# Reshaping a minibinder against an SCP2 sterol-binding domain

The surface that this binder covers is a mostly helical, leucine-rich patch bordered by charged side chains. It belongs to an SCP2 sterol-binding domain-containing protein from Sporolactobacillaceae, and the sequence shown may be one domain of that protein.

Target: MLRERSEHFIDALSQKPSLTPLYKNRRFTVEIQDGYERVWIELADGKCRLLDTEPLEVDITVSGDAQMIETLMDGRERMLLMDEEGRLEVDGTLRNLLALESLFVLTGDEADSWHHRA

Starting 70-residue minibinder: RRRTNRALRKRAVELRKKADKMGLISQYFLIFLEVMEEEEEEEEEEEDEEEEDEEVDRFLRKFERFLDNQ

Predicted starting complex, target first:
């Protein structure tokens, strides 16, 4: 379920302060929709929160079917590659898209691979 | 519209695919994080999409140099 996944993402992110450079001095709002639910996540001032109401402005939009959104938010595949393959539709500046993609990968199921192995 | 440079995005995707093949995807994201941290220290007046694209280009150049040294 998208809302529960979003809450998990926010909690995982709060436990990884090393990622705050991606949203410490920048503000961006992400809209994610899977065809059943729509959520808004605000990343600003080193904090990430789920919004209760539709914001006035959205910087990134991500839409896809529920399975594709699950894959993305688990950090198992790269957002921009999924978009090129037509499995997601994303909109936003490249800097913001790369930042969001990094956040999903670095907080997802394979976050342990973030640790150096070399 | 805040549209990304098409060529720059393609370059980013190709470099990420290369990083996956080499087993260096974690380094790709860590170098991105490092570059973004440096940009925060340089005073942010990033109202212009061209400046955001330059940040991305700096990241991609840094990652390319990292790959060349492997």

The binder's first helix lies along target R78, L81 and L94. Its second sets F29, F32 and L33 against a stretch that includes target L22, L98 and L106. Its third packs V56 against target L94, R95 and L98 and offers acidic side chains to target R26 and R95.

Every structure and binding outcome described here is computed rather than measured. Each mutant is compared with the parent sequence, meaning the best design so far, and all substitutions are in the binder.

## Mutant 1: V13->N/E49->N/D53->W

The predicted effect of V13->N/E49->N/D53->W on binding is negative. All three original residues are peripheral: V13 grazes target L80, L81 and E84, while E49 and D53 brush target T93 and L94, respectively. The mutant cannot be placed reliably on the target, and these light contacts do not explain why.

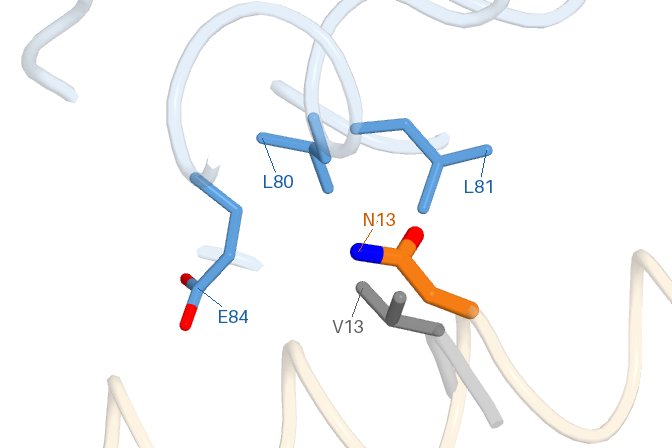
V13->N beside target L80, L81 and E84, with the old side chain gray, the new one orange and the target's residues blue. Each close-up shows one of several predicted models, with close polar atoms joined by dashes; the text goes by what most predictions agree on, which may be fewer bonds.

## Mutant 2: V56->I

After V56->I, the predicted affinity for the target is about the same. Isoleucine keeps valine's packing against target L94, R95 and L98, while binder E52 stops packing against target T93. The site seems to accommodate an extra carbon without rewarding it, so valine stays.

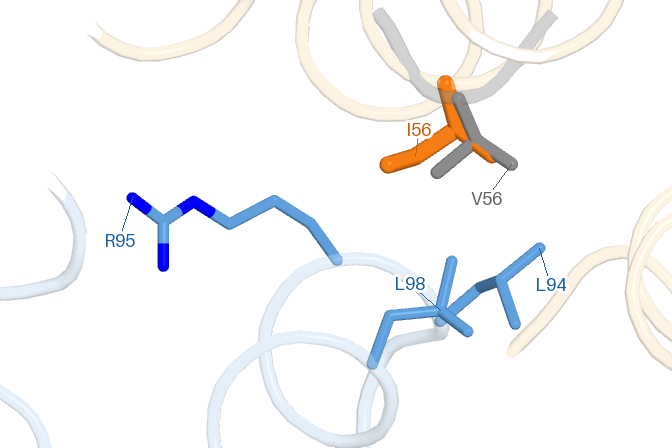
V56->I with target L94, R95 and L98.

## Mutant 3: S26->K

If S26->K is engineered into this binder, the target is expected to find it an essentially unchanged partner. Lysine rests against target W114, as serine does, and its charge finds no salt bridge. Binder E52 again loses its packing against target T93. The substitution is not kept.

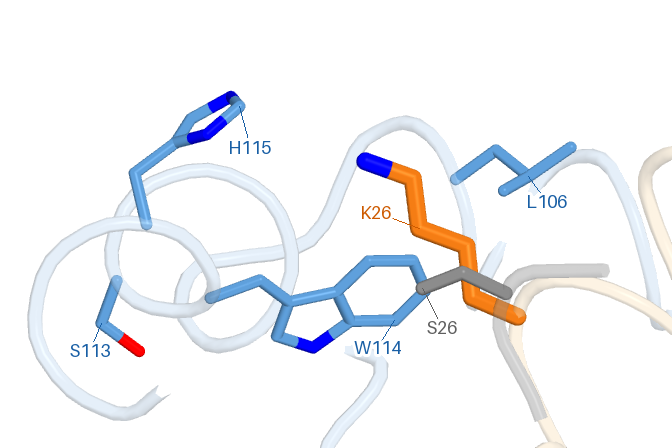
S26->K with target L106, S113, W114 and H115.

## Mutant 4: F29->H

For F29->H, the computed verdict is strongly stabilizing for binding. In the second helix, phenylalanine lies against target S102, V105 and L106. Histidine keeps those neighbors, reaches target E101 and forms a hydrogen bond with target S102.

The likely reason is that this part of the surface is partly polar: histidine still offers a flat ring, but adds nitrogens that can form hydrogen bonds. Elsewhere, binder L30 gains packing against target L106, and binder F59 against target L98, while binder M36, E40 and E52 give up some of theirs. This mutant becomes the parent sequence.

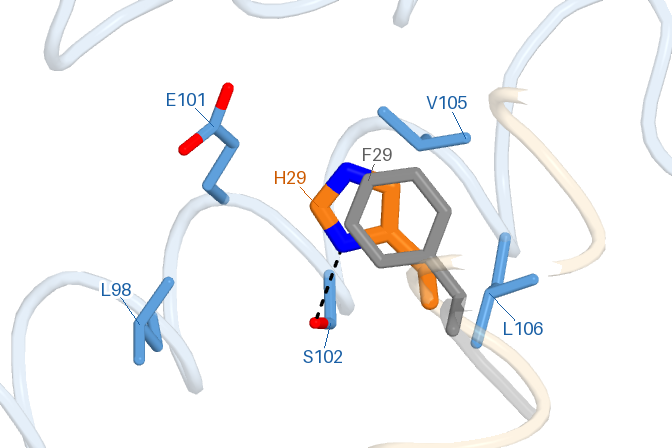
F29->H with target L98, E101, S102, V105 and L106.

## Mutant 5: L8->W/E55->Y/V56->A

Following L8->W/E55->Y/V56->A, the complex is predicted to be far less stable. In the parent sequence, L8 and V56 both cover target L94, and E55 forms salt bridges with target R26 and R95. No dependable binding arrangement emerges for the mutant. Crowding at binder position 8, lost charge at 55 and reduced packing at 56 could each contribute.

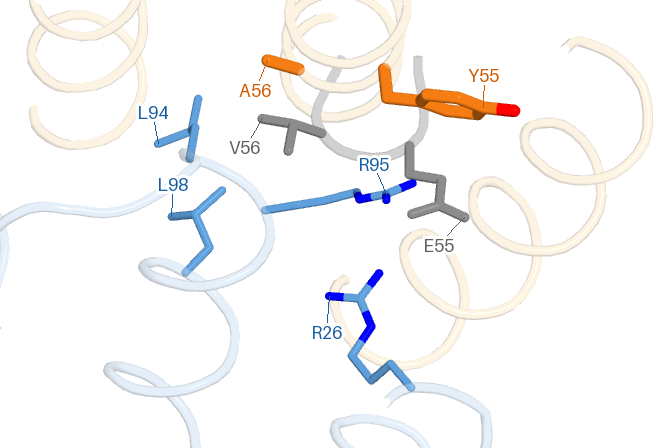
V56->A and E55->Y with target R26, L94, R95 and L98.

## Mutant 6: M36->E

Mutant M36->E shows diminished predicted binding. Glutamate retains methionine's contacts with target P21 and L22 and adds a salt bridge to target R95, but binder E55 loses its own bridge to that arginine. In the first helix, K17 gains a bridge to target E84, while binder R9 and V13 loosen their hold on target L80. A new salt bridge may simply displace an old one, so M36 stays.

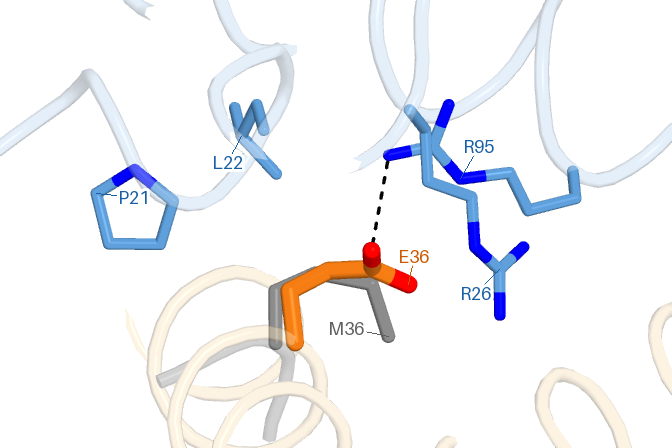
M36->E with target P21, L22, R26 and R95.

## Mutant 7: L33->F/E37->L/E52->W

The modelled effect of L33->F/E37->L/E52->W on binding is strongly negative. Binder positions 33 and 37 keep their contacts around target P21. Tryptophan at 52, however, finds no lasting partner, whereas glutamate makes a salt bridge with target R26 and a hydrogen bond with target T93. Losing that polar anchor is a plausible cause, though the substitution is not tested alone.

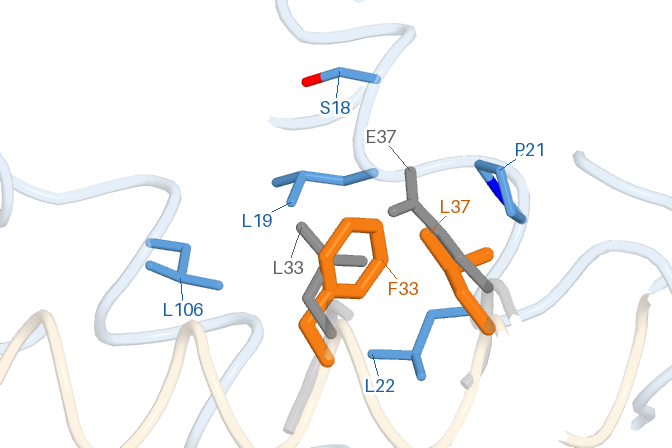
L33->F and E37->L with target S18, L19, P21, L22 and L106.

## Mutant 8: S26->G/L33->P/E52->R

After S26->G/L33->P/E52->R, the computed affinity is much lower. Proline gives up L33's packing against target L19, P21 and L22, and arginine gives up E52's contacts with target R26, T93 and R95. The binder shifts, and its H29 loses the hydrogen bond to target S102. Glycine and proline may both weaken the second helix, while the new arginine may be repelled by the target's own.

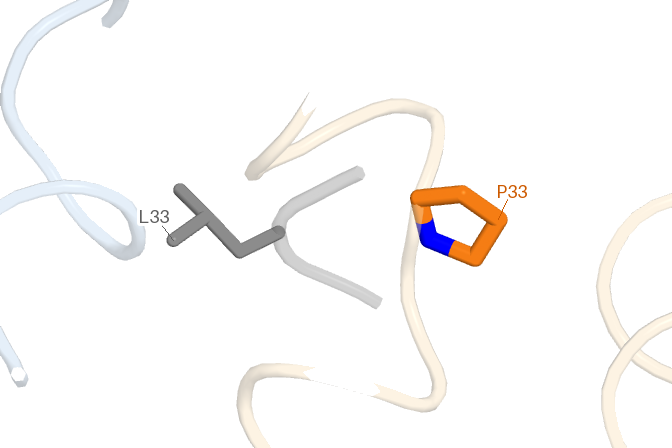
L33->P, with the old binder laid onto the new pose and no target residue close enough to draw.

## Mutant 9: F32->Y

With F32->Y built in, the binder is predicted to be a much looser partner. F32 sits among target L22, L98 and A99, all nonpolar, and the tyrosine version has no trustworthy placement. The only addition is a hydroxyl, which suggests that this site lacks either room or a hydrogen-bond partner for it.

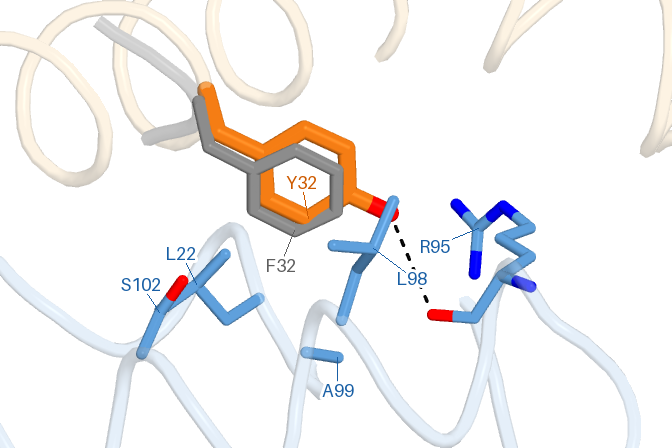
F32->Y with target L22, R95, L98, A99 and S102.

## Mutant 10: S26->K

The computed verdict on S26->K, now alongside H29, is roughly neutral for binding. Serine only skims target L106 and W114, whereas lysine forms a salt bridge with target D109. Water competes well for exposed charges, which may explain why the new pair brings no clear gain. The parent sequence is unchanged.

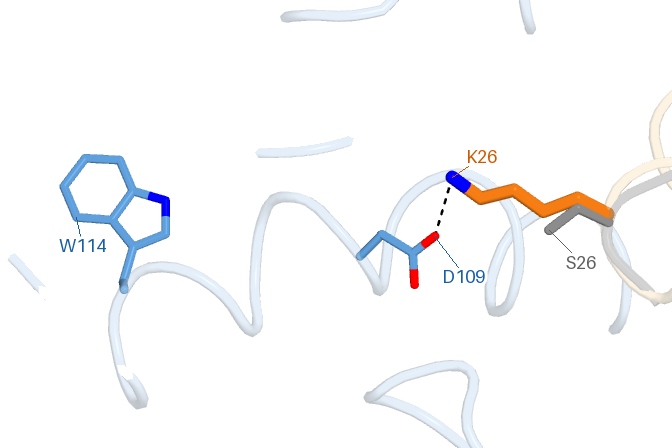
S26->K with target D109 and W114.

## Mutant 11: E55->A

Following E55->A, the modelled complex is about equally stable. Alanine loses the salt bridges to target R26 and R95, but binder E39 now pairs with target R95 and binder M36 packs against it. This acid-rich binder appears to have spare partners for the target's arginines. With nothing gained, E55 stays.

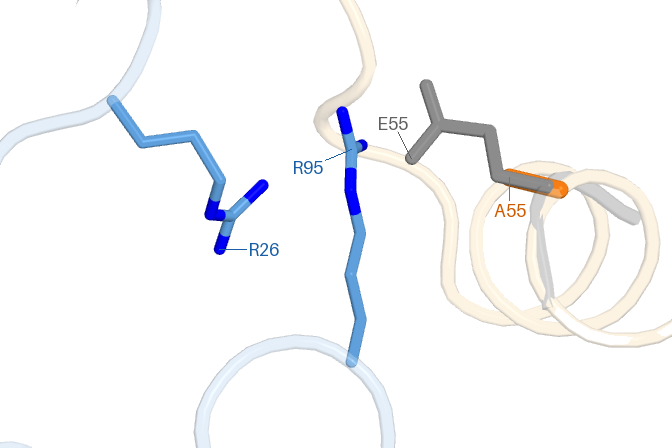
E55->A with target R26 and R95.

## Mutant 12: R1->H/L30->W/M36->F

Mutant R1->H/L30->W/M36->F has greatly diminished predicted binding. Binder position 1 has no persistent contact before or after. Tryptophan loses L30's packing against target L106 and W114, and phenylalanine at 36 trades target P21 for R95. Binder L33 also loses target L19, and binder F59 loses target L98. The larger rings may keep the second helix from seating well, but their effects cannot be separated.

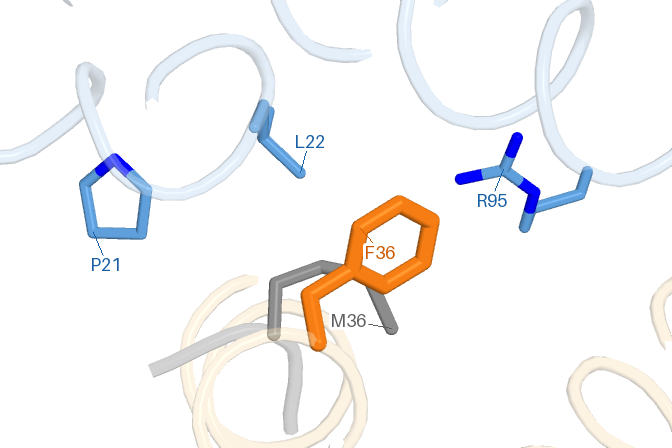
M36->F with target P21, L22 and R95.

## Mutant 13: R16->L/S26->K/M36->E

The predicted effect of R16->L/S26->K/M36->E on binding is positive. Binder position 16 exchanges a salt bridge with target E101 for packing against target R78 and L81. K26 lies against target W114 and hydrogen-bonds to the backbone of target E110, while binder E36 pairs with target R95. Among other adjustments, binder I25 now packs against target R78, whose bridge to binder D20 is lost.

Leucine plausibly suits target L81 and the hydrocarbon stem of R78. Made singly in the same parent sequence, S26->K is computed to be neutral and M36->E harmful, so the gain could come from R16->L or from the combination. All three are carried forward in the new parent sequence.

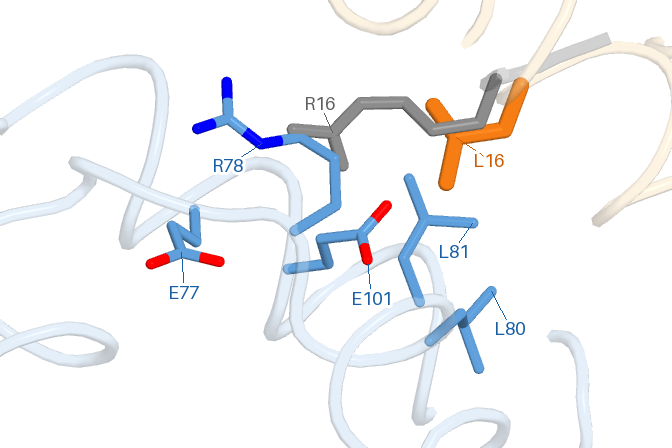
R16->L with target E77, R78, L80, L81 and E101.

## Mutant 14: F32->I/E36->W/E46->S

After F32->I/E36->W/E46->S, the expected affinity is far lower. Isoleucine keeps target L98 but loses L22 and A99. Tryptophan at 36 reaches those residues, yet cannot form glutamate's salt bridge with target R95, and serine drops E46's bridge to target R26. Poorer central packing and lost charge pairing are both likely contributors.

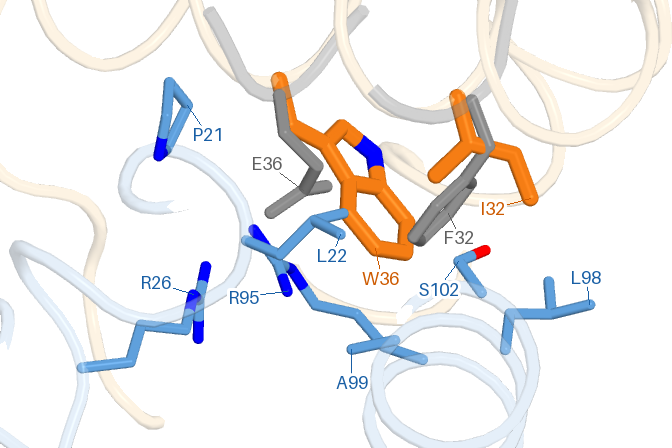
E36->W and F32->I with target P21, L22, R26, R95, L98, A99 and S102.

## Mutant 15: V13->I

If V13->I is introduced, the target is predicted to find the binder much the same partner. Like valine, isoleucine makes only glancing contact with target L80, L81 and E84. The added carbon apparently buries little more surface, and valine is retained.

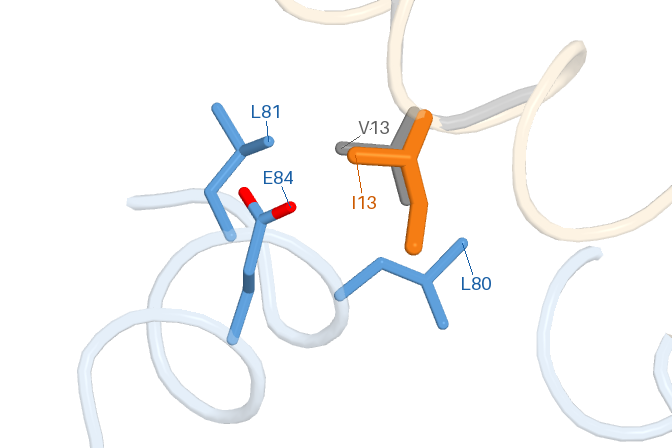
V13->I with target L80, L81 and E84.

## Mutant 16: F32->Y

In the current parent sequence, the computed verdict on F32->Y is destabilizing for binding. This time tyrosine settles against the same target residues as phenylalanine, L22, L98 and A99, and binder E55 gains a bridge to target R95. The contacts alone do not explain the decline, but a cost for burying the hydroxyl would fit both tyrosine mutants.

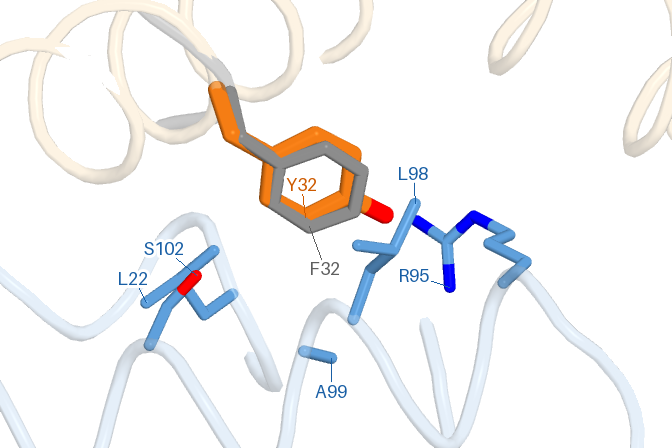
F32->Y with target L22, R95, L98, A99 and S102.

## Mutant 17: Y28->R/E49->Q/E55->P

Following Y28->R/E49->Q/E55->P, the predicted complex is much less stable. Arginine keeps Y28's packing against target L98, adding a salt bridge to target E101 and hydrogen bonds to target S102 and the L98 backbone. Meanwhile, binder H29 switches its hydrogen bond from target E101, its partner in this parent sequence, to S102.

Glutamine loses E49's faint contact with target T93, and proline removes E55's bridge to target R26. Since alanine at 55 is tolerated in an earlier parent sequence, distortion of the third helix by proline is a reasonable suspect, though unproven.

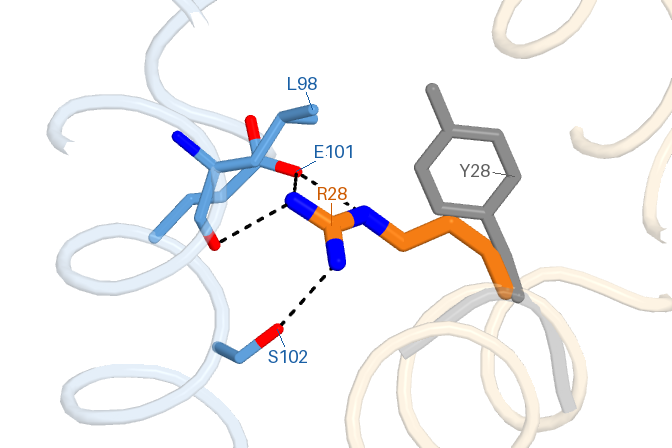
Y28->R with target L98, E101 and S102.

## Mutant 18: K26->R/F32->V/E46->Y

Mutant K26->R/F32->V/E46->Y has diminished modelled binding. The new arginine rests against target L106 in place of lysine's contacts with target E110 and W114. Valine scarcely reaches the nonpolar site that F32 fills, and tyrosine loses E46's salt bridge with target R26. Any of these losses could matter, and the parent sequence stands.

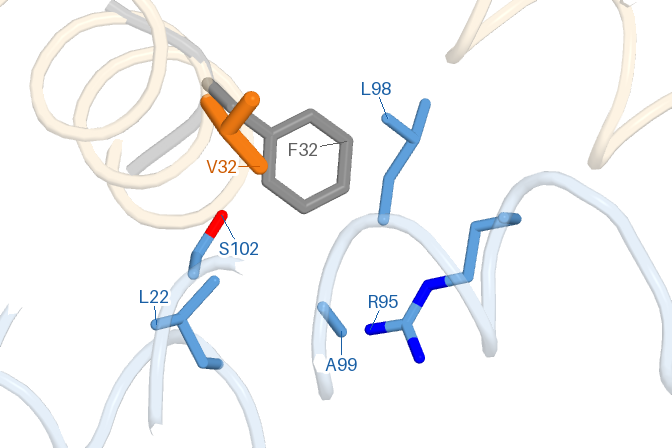
F32->V with target L22, R95, L98, A99 and S102.

## The design with R16->L/S26->K/F29->H/M36->E

The best design overall is mutant 13. It is predicted to bind far better than the starting design, and its interface is modelled with confidence.

Final sequence: RRRTNRALRKRAVELLKKADKMGLIKQYHLIFLEVEEEEEEEEEEEEDEEEEDEEVDRFLRKFERFLDNQ

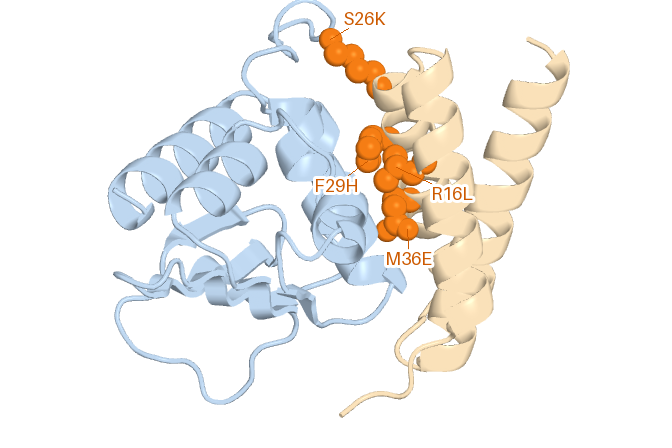
The final complex, with the target pale blue, the binder pale orange and the side chains that differ from the start as orange spheres.

## What this target wants from a binder

The predictions favor a nonpolar center carried by the binder's second helix. F32 covers target L22, L98 and A99, flanked by binder L33 on target L19, P21 and L22 and binder L30 on target L106. Binder L8, Y28, V56 and F59 extend this packing over target L94 and L98. Beside target E101 and S102, they favor a ring that can also hydrogen-bond: histidine at binder position 29 is the only single substitution here to improve predicted binding.

At the edges, the favored design puts leucine at 16 against target R78 and L81, lysine at 26 near target E110 and W114, and glutamate at 36 by target R95, a set supported only in combination. Binder E46, E52 and E55 supply acidic side chains around target R26, T93 and R95, although E55 appears dispensable.

The predictions disfavor a hydroxyl on binder F32. With less certainty, because these changes come in groups, they also disfavor smaller side chains at 32, bulky aromatics at 30 or 36, removal of the acids at 46 or 52, and proline within the contacting helices. They favor extra salt bridges and hydrogen bonds only in some settings, so each should be weighed against the contacts it displaces.